Reshaping a minibinder against an RNA 2',3'-cyclic phosphodiesterase

The binder covers a surface of strands and loops where aromatic and aliphatic side chains lie among histidines and arginines. This surface belongs to an RNA 2',3'-cyclic phosphodiesterase from an unclassified Candidatus Omnitrophota organism, and the binder is a helical protein of 66 residues.

Target sequence: MRAFIAVEIDHQAKQKISELILQLKKSNADVKWVTEDQMHFTLKFLGNIDKDKVRGISDSISSVSDNFNSFKIAFSRIGAFPSLNHPAVIWLGIDKGAESLKMLNEKIEAALEKSGFERESREFKPHLTLGRVRSDKNMLGLTKLLKETAFCLRNDVQINKLTLFQSNLSPKGATYSILLQKYLQNI

Starting binder: MTERDEKMLRLFARFLAKRYPRLSGEEADELARAIWEFISSPDELIEIFPDFLEFLERNPEYRELR

Folding the sequences together gives this model.
Amino acid sequence: MRAFIAVEIDHQAKQKISELILQLKKSNADVKWVTEDQMHFTLKFLGNIDKDKVRGISDSISSVSDNFNSFKIAFSRIGAFPSLNHPAVIWLGIDKGAESLKMLNEKIEAALEKSGFERESREFKPHLTLGRVRSDKNMLGLTKLLKETAFCLRNDVQINKLTLFQSNLSPKGATYSILLQKYLQNI
Amino acid sequence: MTERDEKMLRLFARFLAKRYPRLSGEEADELARAIWEFISSPDELIEIFPDFLEFLERNPEYRELR
């Protein structure tokens, strides 16, 4: 089975991001926008694993969650690759709590390395993908909205659990199933 | 960067060049590297670009990476 470890965001945060997406959809640009089910932060891809490894992975996740406090994040600005003037991939950055996400990622990497999983060599950069552009349709309208639309949450987003997902990838997209969840500590 | 990662990045750049035909080869390479350094793992490319999976399955170099 194909699996990964992630943190989820709460329903209210997902609704606010969906409202942002609705505003950006007013461009009528040809963008494949993410759904609420795709709104998570991947900490570590485990690749294709045997079902008998799930218990050991669960123990590794617990060793992290038992010793890591819950925390809050805030989303920053909208970004795009290659640029806001020529968007191909549109994303939402993290400002407040980015260091906590990086620390959590490092703890997960260390715990899974002890279980025989190769460490990721690239720097972990917290972000949330909003969509990908499929054509030049209404590109000028899209770039205008990307630059003009402010996204500011009044309330910070609580991060309180680690989730092990099973994924099924296809050319039509990805589907996710929860294999287990472990709660972070309260202060 | 590993040899496996370098091969995957090259395949992704070729995918982007085909997917976005108005990009030059150099622009596709630059875009591929920017996305590669941003993502949390190579598998995230498939999450963002599900059609990249189909491209990989059709490419002989991918068989060596499996």
């Amino acid at each position: 089975m194909r699996a990964f470890i992630a943190v989820e965001i709460d329903h209210q945060a997902k609704q606010k991001i969906s409202e942002l997406i609705l505003q950006l959809k007013k461009s009528n640009a040809d963008v494949k926008w993410v759904t609420e089910d795709q709104m998570h932060f991947t900490l570590k891809f485990l690749g294709n694993i045997d079902k008998d490894k799930v218990r050991g992975i669960s123990d590794s996740i617990s060793s992290v969650s038992d010793n890591f406090n819950s925390f809050k994040i805030a989303f920053s600005r909208i970004g795009a690759f290659p640029s806001l003037n020529h968007p191909a991939v549109i994303w939402l950055g993290i400002d407040k709590g980015a260091e906590s996400l990086k620390m959590l990622n490092e703890k997960i990497e260390a715990a899974l390395e002890k279980s025989g999983f190769e460490r990721e060599s690239r720097e972990f950069k917290p972000h949330l993908t909003l969509g990908r552009v499929r054509s030049d349709k209404n590109m000028l309208g899209l770039t205008k909205l990307l630059k003009e639309t402010a996204f500011c949450l009044r309330n910070d987003v609580q991060i309180n659990k680690l989730t092990l997902f099973q994924s099924n990838l296809s050319p039509k997209g990805a589907t996710y199933s929860i294999l287990l969840q472990k709660y972070l500590q309260n202060i | 960067m590993t040899e496996r990662d370098e091969k995957m990045l090259r395949l992704f750049a070729r995918f982007l060049a085909k997917r976005y035909p108005r990009l030059s080869g150099e622009e596709a390479d630059e875009l591929a590297r920017a996305i590669w350094e941003f993502i949390s793992s190579p598998d995230e490319l498939i999450e963002i670009f599900p059609d990249f999976l189909e491209f990989l399955e059709r490419n002989p170099e991918y068989r060596e990476l499996r």

All structures and binding outcomes here are computed, not measured. Each trial makes substitutions in the template, the best design so far, and is compared with it. Substituted residues always belong to the binder.

1. Ala34Phe + Ile39Tyr + Ile46Lys is predicted to bind worse. In helix 2, Phe34 loses alanine's contact with target Phe81, and in helix 3, Lys46 only grazes target Leu169, where isoleucine packed. In the loop between them, Tyr39 newly reaches target His127 and Thr129, but binder Ser40 and Glu44 lose their hydrogen bonds to target Thr42 and His127. No single substitution can be blamed.

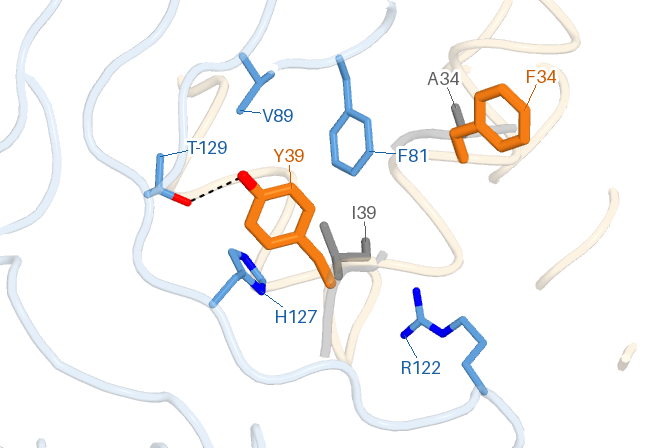
Ile39Tyr and Ala34Phe with target Phe81, Arg122, His127 and Thr129, showing old side chains in gray, new ones in orange and target residues in blue. Here and below, any dashes link polar atoms that lie close in one sampled model; the text counts only contacts that most of the models share.

2. Leu31Ala leaves predicted binding about the same. This helix 2 leucine rests on target Phe81 and Pro82, while alanine reaches only Pro82. Contacts shift elsewhere too, and a new salt bridge from binder Glu47 to target Arg2 may help offset the losses. The template keeps leucine.

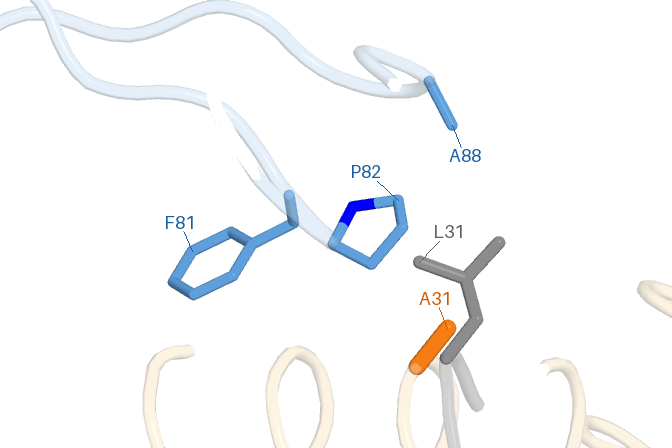
Leu31Ala with target Phe81, Pro82 and Ala88.

3. With Glu44Met, the design is less likely to bind, by the model. Glu44 in helix 3 hydrogen-bonds to target His127, a role for which methionine is poorly suited. The variant cannot be placed confidently on the target, so that explanation remains an inference.

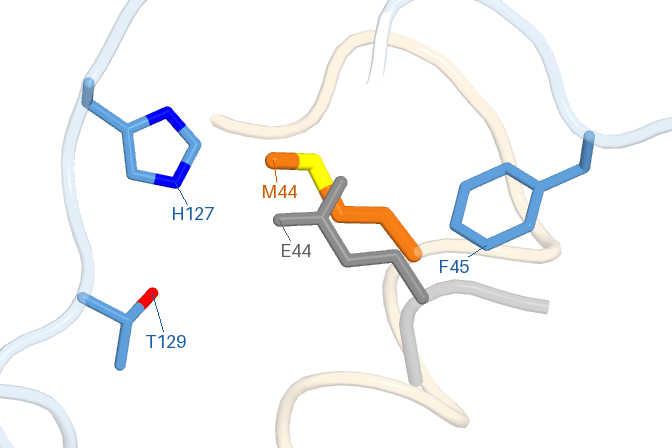
Glu44Met with target Phe45, His127 and Thr129.

4. Glu44Asp is predicted to diminish binding greatly, again with no dependable model of the complex. Aspartate keeps the charge but is one carbon shorter. Taken with methionine, this suggests that the bond to target His127 needs both glutamate's polar tip and its reach.

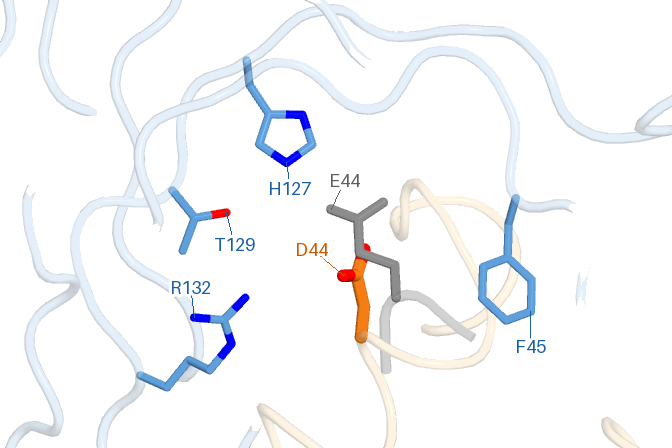
Glu44Asp with target Phe45, His127, Thr129 and Arg132.

5. The Ser40Glu variant is predicted to bind far worse. Ser40, in the loop before helix 3, hydrogen-bonds to the backbone of target Thr42. A longer, charged side chain may not fit so close to the main chain, though the variant's placement is too uncertain to tell.

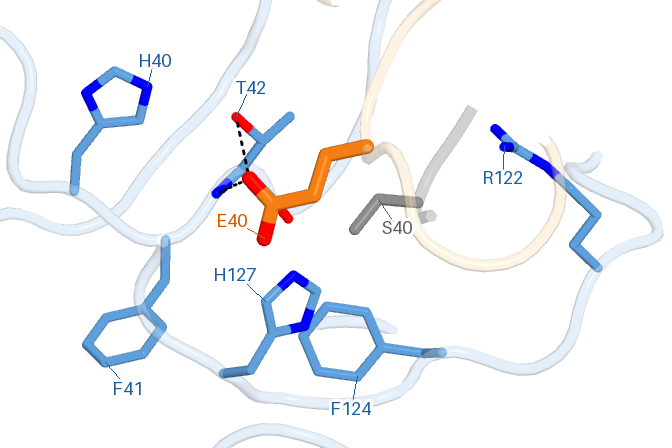
Ser40Glu with target His40, Thr42, Arg122 and Phe124.

6. Glu54Leu makes little difference to predicted binding. Both side chains lie against target Pro171 from helix 4, so this contact seems not to need a charge. Glutamate stays.

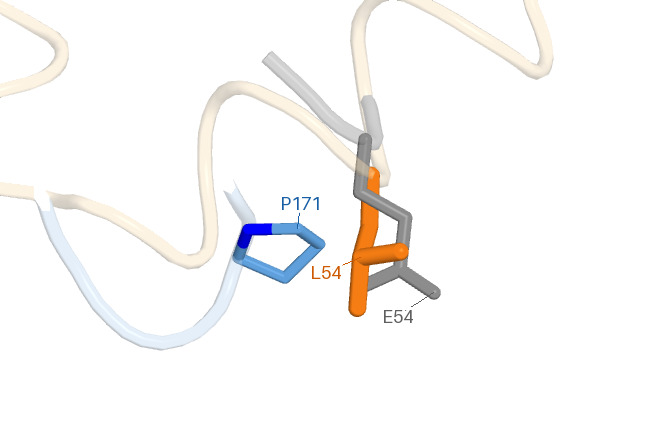
Glu54Leu with target Pro171.

7. Together, Phe38His + Ile39Tyr + Glu54Val make binding less likely, by the model. In the loop after helix 2, the smaller, more polar His38 keeps target Phe81 and His127 but loses Trp91 and Lys125. Val54 still meets target Pro171. Tyr39 reaches target His127 and Thr129 as in trial 1, and the same Ser40 and Glu44 hydrogen bonds vanish. Tyrosine may be displacing its neighbors, but it is never tested alone.

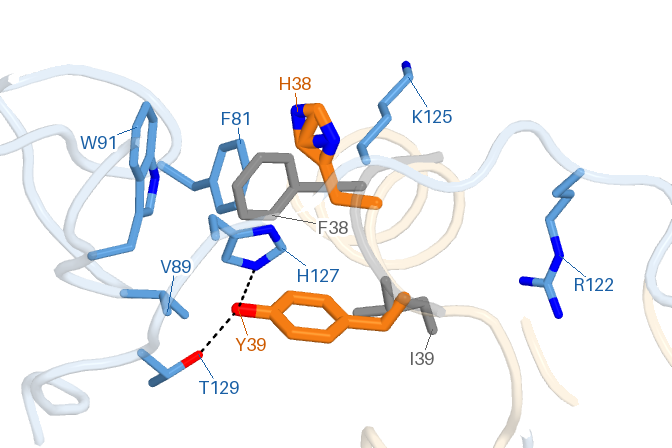
Phe38His and Ile39Tyr with target Phe81, Trp91, Lys125, His127 and Thr129.

8. Leu31Glu is predicted to bind worse. Like alanine, glutamate retains target Pro82 and gives up Phe81. Because alanine is tolerated, the likelier cost is a charge beside this nonpolar patch. Binder Ser40, Ser41 and Ile46 also lose contacts.

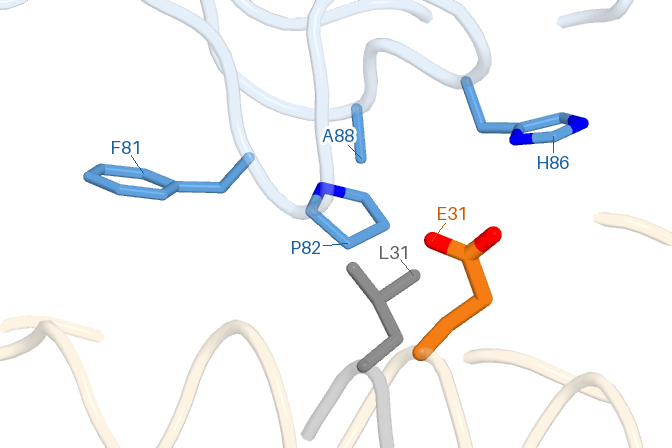
Leu31Glu with target Phe81, Pro82 and Ala88.

9. Ala34Gln is predicted to boost binding greatly. Glutamine packs against target Phe81, as alanine does, and the salt bridge from binder Asp51 to target Arg132 disappears, so the contacts do not explain the gain. A longer, flexible, neutral side chain may simply cover the ring more fully. This design becomes the template.

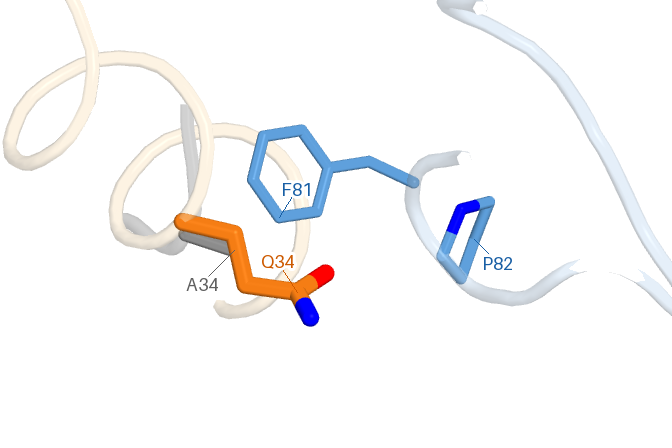
Ala34Gln with target Phe81 and Pro82.

10. With Pro50Ile, the design is far less likely to bind, by the model. Pro50 in helix 4 nestles against target Pro171 and Gly173. The variant has no reliable position on the target, but branched isoleucine plausibly loses both proline's compact fit and its restraint on the backbone.

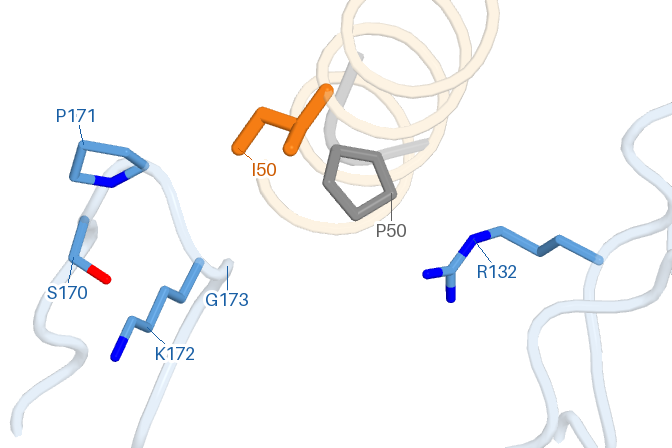
Pro50Ile with target Pro171, Lys172 and Gly173.

11. Met1Gln + Arg19Tyr + Phe38Tyr is predicted to bind about as well as the template. Gln1 brushes target Glu118, Arg119 and Ser121, where methionine has no stable contact. In helix 1, Tyr19 hydrogen-bonds to target Arg132, removing a close pairing of positive charges but giving up arginine's contacts with target Arg134. Tyr38 preserves the packing on target Phe81, Trp91 and His127, though its backbone bond to His127 goes. Gains and losses could be cancelling, and none of these substitutions is kept.

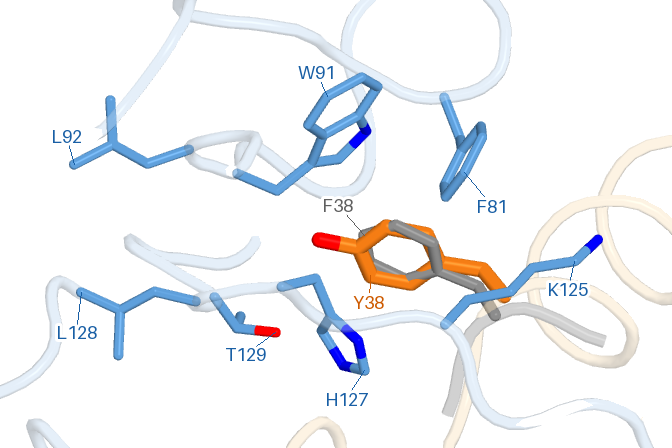
Phe38Tyr with target Phe81, Trp91 and His127.

12. Gln34Glu + Ile35Val + Pro50Gly is predicted to diminish binding sharply, and the modelled complex is unreliable. Glu34 would bring a charge toward target Phe81, Val35 would shorten a helix 2 contact with target Val89, and Gly50 would remove the ring facing target Pro171 and Gly173. Any of these could contribute.

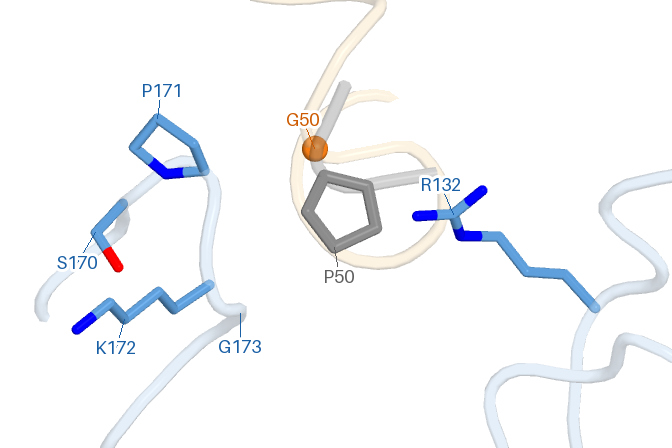
Pro50Gly with target Pro171, Lys172 and Gly173.

13. The combination Arg19Gln + Glu30Arg + Ile39Val is predicted to bind better. Neutral Gln19 gives up target Arg134 and only skims Arg132, ending the close approach of like charges, while binder Asp51 regains its salt bridge to Arg132. Position 30 in helix 2 has no lasting target contact before or after. Val39 lightly touches target Arg122 and His127, without isoleucine's backbone bond to Arg122. Relief of repulsion is a plausible cause, but no substitution is isolated. All three enter the template.

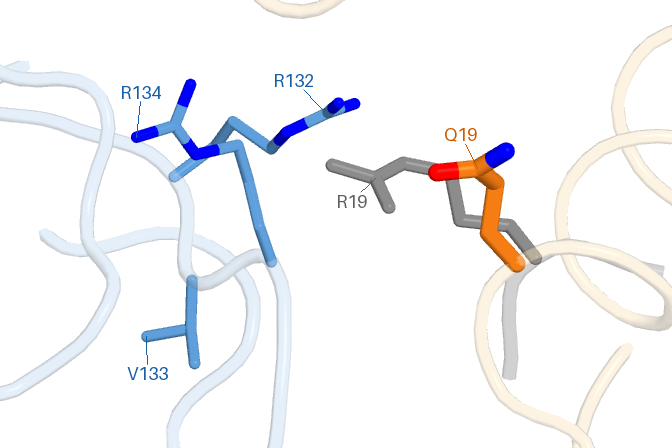
Arg19Gln with target Arg132, Val133 and Arg134.

14. Tyr20Met lowers the likelihood of binding, by the model. In the loop after helix 1, both residues pack against target Ala88, but only tyrosine hydrogen-bonds to the backbone of target Val133. Losing that hydroxyl probably outweighs the new hydrogen bonds from binder Asp43 and Glu44.

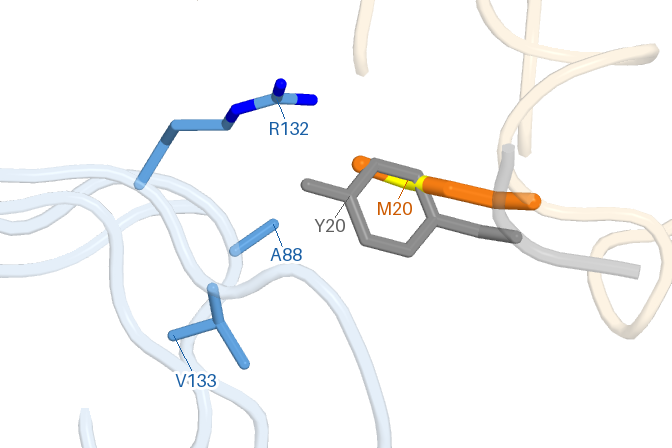
Tyr20Met with target Ala88, Arg132 and Val133.

15. Phe38Ser is predicted to bind far worse. Phenylalanine spans target Phe81, Trp91 and His127, whereas serine reaches only Phe81. Binder Leu31 and Gln34 also slip off Phe81, suggesting that the large ring helps seat helix 2.

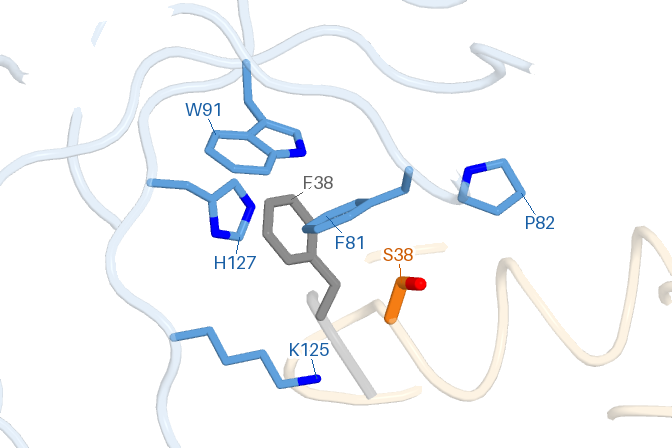
Phe38Ser with target Phe81, Trp91 and His127.

The best design comes from trial 13 and carries Arg19Gln + Glu30Arg + Ala34Gln + Ile39Val. It is predicted to bind far better than the start, with a confidently modelled interface.

Final binder: MTERDEKMLRLFARFLAKQYPRLSGEEADRLARQIWEFVSSPDELIEIFPDFLEFLERNPEYRELR

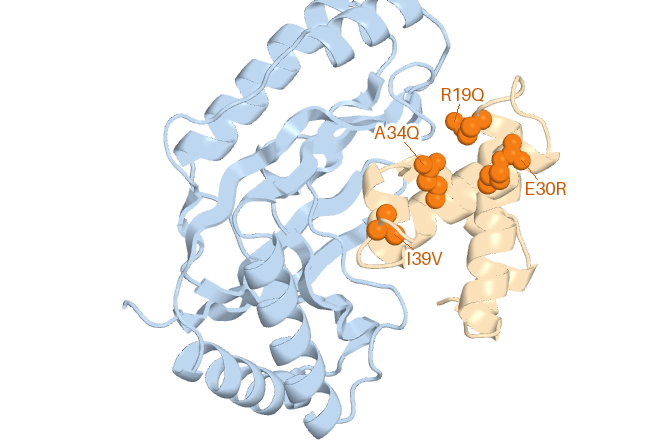
The final complex, with the target in pale blue, the binder in pale orange and side chains that differ from the start as orange spheres.

Against this target, the predictions favor a large aromatic residue at binder position 38, packed on target Phe81, Trp91 and His127, and glutamine at 34 beside Phe81. Nearby position 31 accepts leucine or alanine but disfavors glutamate. The polar anchors to keep are binder Tyr20 and Ser40, which bond to the target backbone, and Glu44, whose length and chemistry appear matched to target His127. Position 50 favors proline against target Pro171 and Gly173, while 54 is more permissive.

The final model also packs binder Ile35, Ile48 and Phe49 on target Val89, and pairs binder Arg22, Asp43 and Asp51 with target Asp136, Arg2 and Arg132, though none of these is tested alone. Evidence from combined substitutions tentatively favors a neutral residue at 19 near target Arg132, and a small aliphatic residue over tyrosine at 39. Above all, the predictions argue against stripping the ring from 38, shortening Glu44, putting a long acidic side chain at 40 or replacing Pro50.